The target is the regulatory protein RecX from Arcanobacterium.

Target sequence: MVDYAEEADFVRGKRRKKRLSPHEINERRQARNAARTEDEWYALARDVVYRQLAMSDRSEKQLRDALARRDVPEAISEATIKKFRDSGLIDDSKYALAFVRLRAVEKSTSRRKLREELRNRGISGQLAEQALAQVTDTDEYNSAVELVRKKMRASARLEPDVARRRIYGALARRGFSSETIRKAMECAHTDAESDYL

Starting minibinder: MIETEEFKTKDGKLQLKYTFEKNNRIVQFIARIDKDGSIKVLLELRNIDDPDSDDSKDLFEIKSKDPEETLKRLIKIMKALVKLELEEEEE

Co-folded model of the target and the binder:
């Protein structure tokens, strides 16, 4: 029997509303889960994956994580994932290609950082490297130069040495190599000097 | 086996209806954009031999910043799952 009828009684009485502790919240969650039939679990699992895919492309890991957050039993999660994979609705190769292509349009991230992001989504090895091949060394360098130009404009009021250190740090956090950052900063600095002529 | 798609504008809003027939039943998936921009997904069932047997179940509702794109995704999902379901029953 579900206990939230007592909250209605609480409103009528002079008794203080009982605040649930983290343990009490977990106990209610466990009771609700224990009451679900196998068929209800399959319906929930299907609806979770439906909702996720309706909103955007998802990796298999993202869908497994969504199912785990809803406490779906592993056997039911495996069966559900298999059905969607067999239908072609889960496709990590297609996901990785689209993910990298979208990030390349943003022109703000190195291949090293993209590889890390793909790994966090459960995509590594040959699958990841095939997707990353869409970003050439030239594409990566041009992205670094463009980011430097943006950061130089934002740092125009700073002492030159302070600005350089901040710009270097910003690109390093985006995963660009020291050589790429140095070359990009040289290119952007030369362009700024040319504007005086 | 009969399989049809239908797109309707209702009050200037897009609606998807995906209909198929199997085992003497007509099954319809309906995705409708409501007035607030949310998308409701319904399942309707009917036995061909019993015209009064219509049954409807609300499956879920999605709020989307891009309702047209969400409808396109739902069409793809519905088609893929219906085809898989039909293949399993024939085996």
């Amino acid at each position: 029997m579900v206990d939230y009828a007592e909250e209605a009684d609480f409103v009528r009485g002079k008794r203080r509303k009982k605040r649930l502790s983290p343990h009490e919240i977990n106990e209610r969650r466990q009771a609700r889960n224990a009451a679900r039939t196998e068929d209800e679990w399959y319906a929930l699992a299907r609806d979770v994956v439906y909702r996720q895919l309706a909103m955007s492309d998802r990796s298999e890991k993202q869908l497994r994580d969504a199912l785990a957050r809803r406490d779906v039993p592993e056997a039911i999660s495996e069966a559900t994932i298999k059905k969607f994979r067999d239908s072609g609705l889960i496709d990590d190769s297609k996901y990785a290609l689209a993910f990298v292509r979208l990030r390349a349009v943003e022109k703000s991230t190195s291949r090293r950082k993209l590889r890390e992001e793909l790994r966090n989504r459960g995509i590594s090895g040959q699958l990841a490297e095939q997707a990353l091949a869409q970003v050439t060394d030239t594409d990566e360098y041009n992205s670094a130069v463009e980011l430097v130009r943006k950061k130089m404009r934002a740092s125009a009021r700073l002492e030159p040495d302070v600005a350089r250190r901040r710009i270097y740090g910003a690109l390093a956090r985006r995963g660009f190599s020291s050589e790429t950052i140095r070359k990009a900063m040289e290119c952007a600095h030369t362009d700024a000097e040319s504007d005086y002529l | 086996m009969i399989e049809t798609e239908e797109f309707k504008t209702k009050d200037g809003k897009l609606q998807l209806k995906y209909t198929f027939e199997k085992n003497n039943r007509i099954v319809q998936f309906i995705a409708r954009i409501d007035k607030d921009g949310s998308i409701k997904v319904l399942l309707e069932l009917r036995n061909i031999d019993d015209p009064d047997s219509d049954d409807s179940k609300d499956l879920f509702e999605i709020k989307s910043k891009d309702p047209e794109e969400t409808l396109k995704r739902l069409i793809k999902i519905m088609k893929a799952l219906v085809k898989l379901e039909l293949e399993e029953e024939e085996e």

All structures and binding effects here are computed rather than measured, and could be mistaken.

## Trial 1: S38K and M78K

Q: Binder residue S38, on strand 4, has no steady target contact, while M78, on the helix, grazes target Y50. Do S38K and M78K together disrupt association?

A: No, predicted association is promoted, and this variant becomes the template, the design that further substitutions build on. K38 stays clear of the target, but K78 packs against Y50. Binder R73 and L74 also gain hydrogen bonds. Lysine's long hydrocarbon stem may suit the aromatic ring, though neither substitution is tested alone.

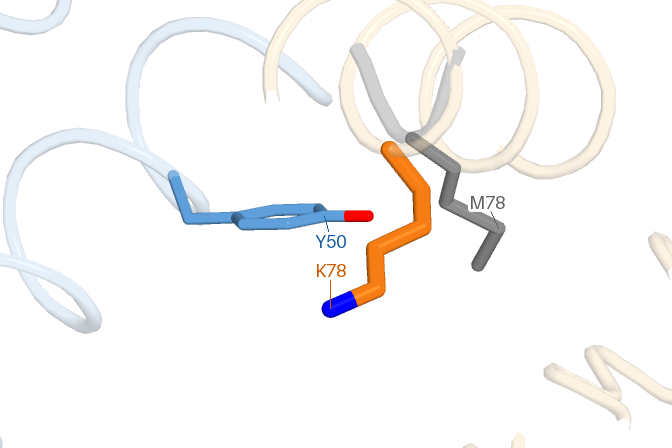
M78K beside target Y50, with the old side chain gray, the new one orange and the target blue. Only one of the repeated predictions is pictured each time, with dashes for its possible hydrogen bonds; the text goes by what most predictions agree on, which may be fewer bonds.

## Trial 2: E61I and S64A

Q: On binder strand 5, E61 makes a backbone hydrogen bond to target R51, and S64 rests on target M55. What do E61I and S64A do to binding?

A: They weaken predicted binding. Both contacts survive, while binder F60 gains target D47 and I77 loses target A54. These changes offer no clear explanation.

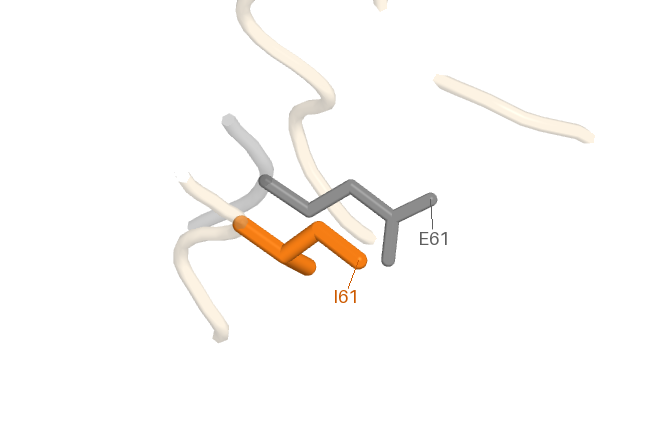
E61I, with no target residue near enough to draw.

## Trial 3: L74F

Q: L74, on the binder's helix, packs against target Y50 and A54 and has a backbone hydrogen bond to Y50. Is the L74F variant going to bind worse?

A: Yes, worse, the prediction says. F74 keeps only A54, and the binder shifts, pulling its F60 off target R51 and its I77 off Y50. The ring is probably too bulky here.

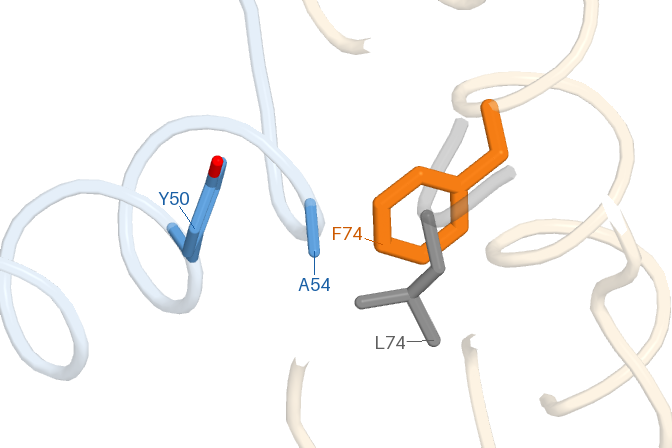
L74F with target Y50 and A54.

## Trial 4: F60N

Q: Binder F60, on strand 5, lies against target Y50 and R51. Would you estimate that F60N improves, impairs or maintains binding?

A: It likely impairs it. N60 only brushes R51, and binder L81 loses contact with Y50. A small polar amide presumably cannot replace the ring's broad packing surface.

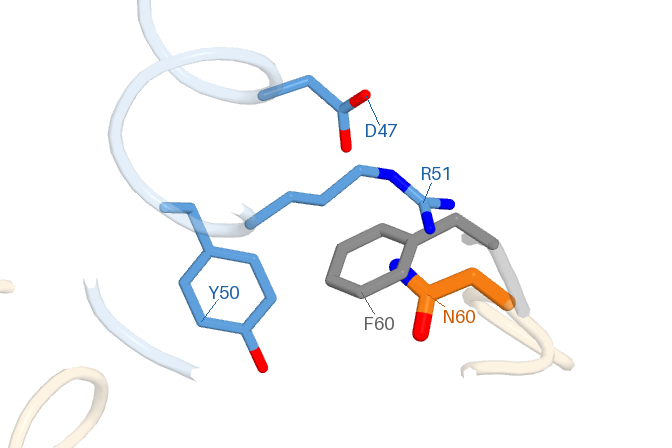
F60N with target D47, Y50 and R51.

## Trial 5: F29E and L74Y

Q: Binder F29, on strand 3, lightly touches target Y50, while L74 packs on Y50 and A54. True or false: would F29E with L74Y outperform the template?

A: False, it is predicted to underperform badly, and no reliable bound arrangement emerges. Another ring at 74 may crowd the interface, but the new charge at 29 could also be responsible.

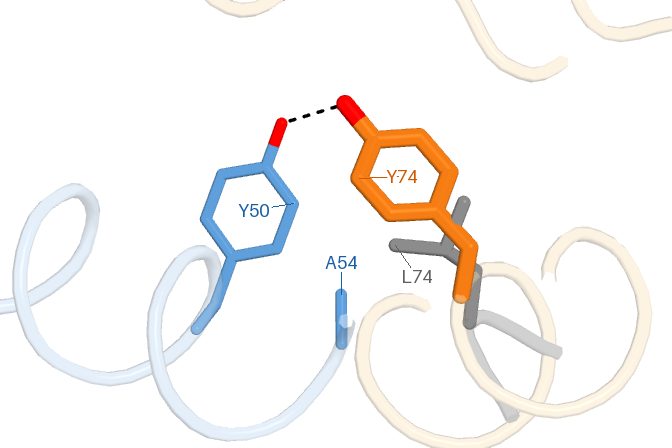
L74Y with target Y50 and A54.

## Trial 6: R73S

Q: R73, on the binder's helix, hydrogen-bonds to the backbone of target L53, A54 and S56 and forms a salt bridge with D57. Would R73S bind better or worse than the template?

A: Worse, in the model. S73 merely skims A54 and M55, and the binder moves. Serine seems too short to reach the backbone groups that arginine holds.

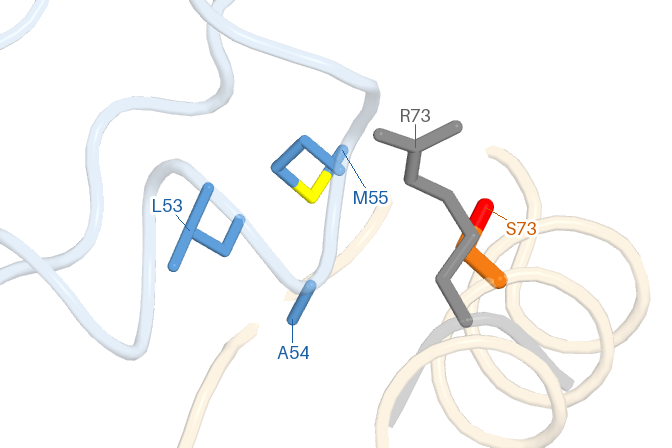
R73S with target L53, A54 and M55, the old binder overlaid on the new pose.

## Trial 7: E61Q and R73F

Q: Binder E61 has its backbone bond to target R51, and R73 grips the target from L53 to D57. Do E61Q and R73F disrupt association?

A: Yes, predicted association is severely disrupted, leaving no trustworthy pose. Phenylalanine cannot supply arginine's hydrogen bonds, a plausible cause, although E61Q may contribute.

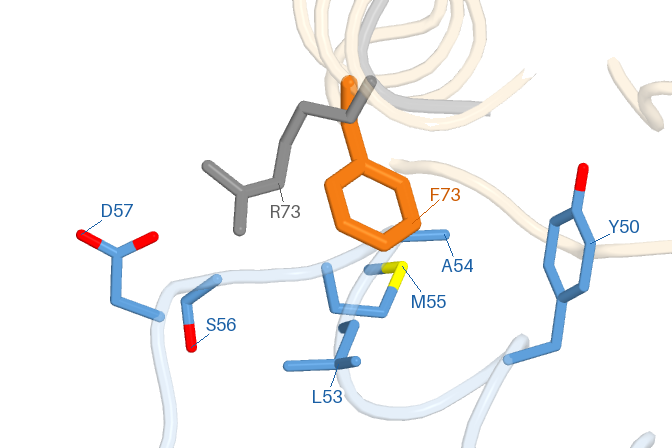
R73F overlaid on the template's pose, with target Y50 and L53 through D57.

## Trial 8: E61P and E91Q

Q: Binder E61 bonds to target R51 through the backbone, while E91, at the chain's end, has no lasting contact. What do E61P and E91Q do to binding?

A: They weaken modelled binding. Q91 remains free, and P61 loses the hydrogen bond. Proline lacks a backbone NH and fits strands poorly, making it the likelier, though unproven, cause.

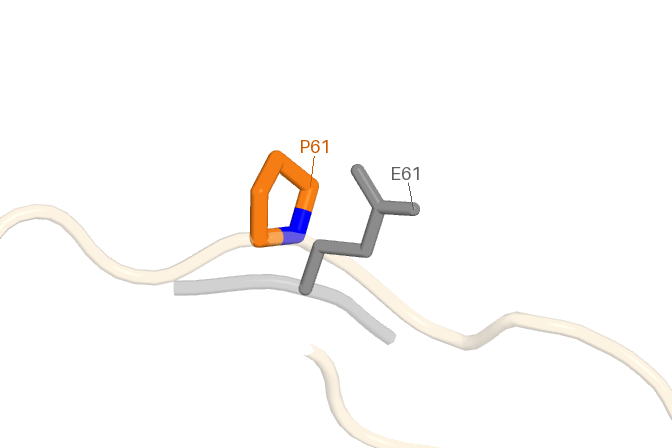
E61P, with no target residue within drawing range.

## Trial 9: E61D

Q: E61D shortens the binder residue whose backbone bonds to target R51. Is this variant going to bind worse?

A: No, it is expected to bind about equally, so the template stays. D61 keeps the bond, although the binder shifts and its L81 leaves target Y50. Retaining both the bond and the negative charge may be enough.

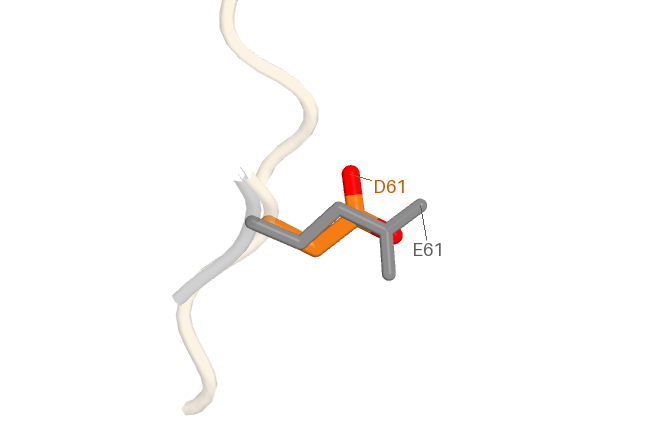
E61D, with no target residue close enough to show.

## Trial 10: I62D and L81F

Q: Binder I62, on strand 5, packs on target M55, and L81, on the helix, meets target Y50, F84 and L89. Do you expect I62D with L81F to improve, impair or maintain binding?

A: It likely impairs it greatly, as the model finds no dependable complex. A charge against methionine or a rigid ring in a snug hydrophobic patch could each be to blame.

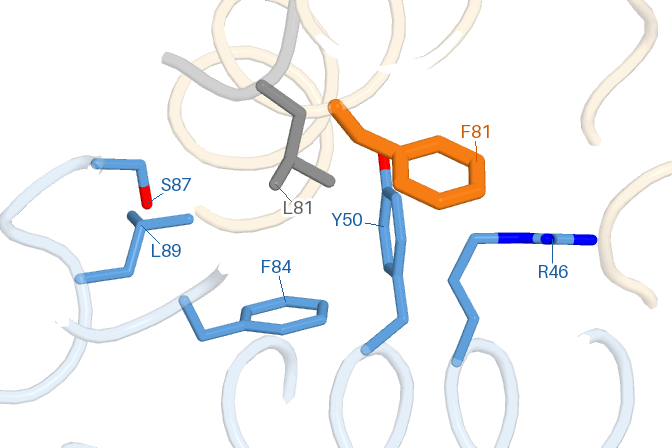
L81F overlaid on the template's pose, with target R46, Y50, F84, S87 and L89.

## Trial 11: R73I

Q: Binder R73 bonds to the target's backbone and pairs with its D57. True or false: would R73I outperform the template?

A: False, it is predicted to fall far short, with no convincing pose. Isoleucine's branched, nonpolar side chain probably leaves those polar target groups without a partner.

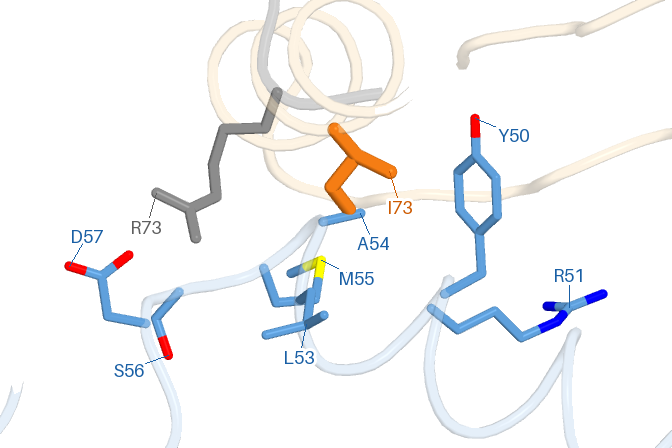
R73I overlaid on the template's pose, with target Y50, R51 and L53 through D57.

## Trial 12: R73N

Q: R73N puts a short amide in place of the binder arginine that reaches target L53, A54, S56 and D57. Would it bind better or worse than the template?

A: Better, by prediction, and it becomes the new template. N73 gives up the salt bridge but hydrogen-bonds to the backbone of A54 and M55. Binder F60 trades target R51 for A54, and binder L84 gains target Y50 and F84. Backbone bonding appears to matter more at 73 than charge does.

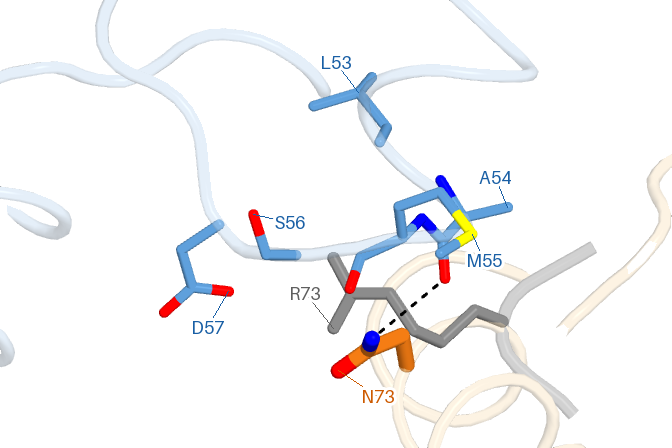
R73N with target L53 through D57.

## Trial 13: E61R

Q: Binder E61 still has its backbone bond to target R51. Does reversing its charge with E61R disrupt association?

A: Yes, computed association is heavily disrupted. R61 loses the bond, the binder shifts, and its N73 lets go of target M55. Repulsion from this arginine-rich target may be involved.

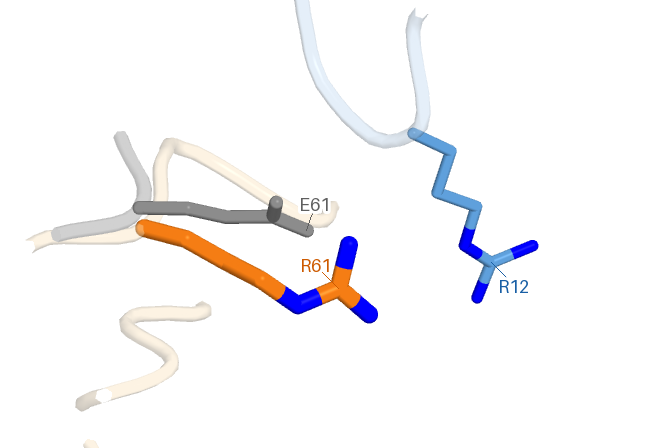
E61R with target R12, the old binder overlaid on the new pose.

## Trial 14: L74F

Q: In the current template, binder L74 packs only on target A54. What does L74F do to binding now?

A: It sharply weakens predicted binding, and no credible pose remains. Even with fewer contacts to preserve, this position apparently has little room for a ring.

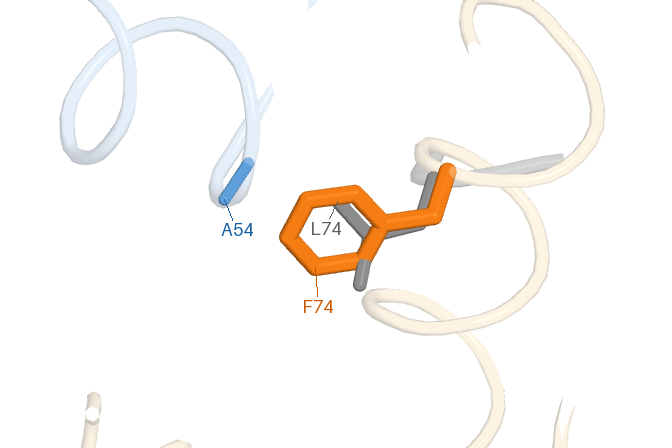
L74F with target A54.

## Trial 15: L81M

Q: Binder L81 now sits against target Y50 and L89. Is the L81M variant going to bind worse?

A: No, better, according to the model, so the substitution is kept. M81 touches the same two residues, while the binder's K83 picks up target S87. The contacts say little about why, but flexible methionine may settle into the patch more comfortably.

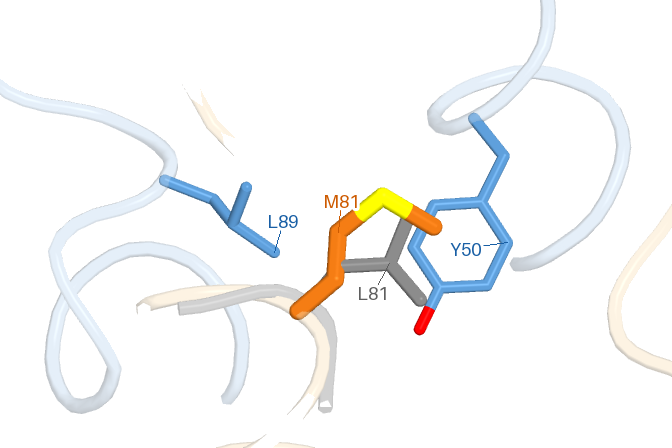
L81M with target Y50 and L89.

## What RecX wants from a binder

The best design carries S38K, M78K, R73N and L81M, and is predicted to bind far better than the starting one.

Final minibinder: MIETEEFKTKDGKLQLKYTFEKNNRIVQFIARIDKDGKIKVLLELRNIDDPDSDDSKDLFEIKSKDPEETLKNLIKIKKAMVKLELEEEEE

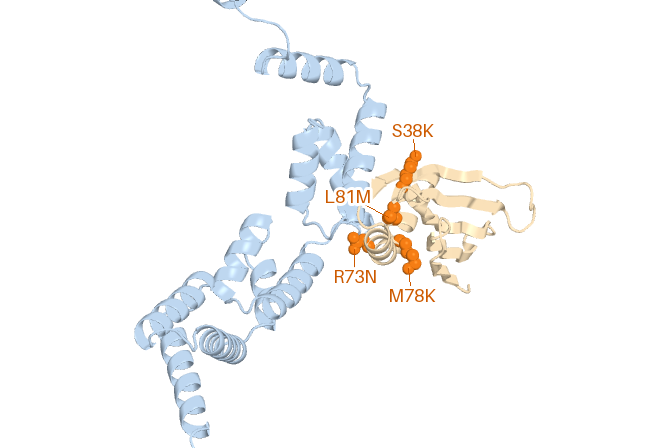
The final complex, with the target pale blue, the binder pale orange and the substituted side chains as orange spheres.

The predictions favor hydrophobic cover for target Y50, L53, A54, M55, F84 and L89. The binder supplies it with an aromatic ring at 60, leucine at 74 and methionine at 81, supported by I62, I77 and L84. Lysine at 78 is favored only as tested, alongside K38.

At binder position 73, they favor a side chain that can hydrogen-bond to the target's backbone around A54, with asparagine ahead of arginine. At 61, they favor an acidic residue that keeps the backbone bond to target R51. Binder K76, E85 and E88 add modelled salt bridges to target D57, R46 and K83, though no trial substitutes them.

The predictions argue against rings at binder position 74, serine or nonpolar side chains at 73, asparagine at 60, and arginine or probably proline at 61.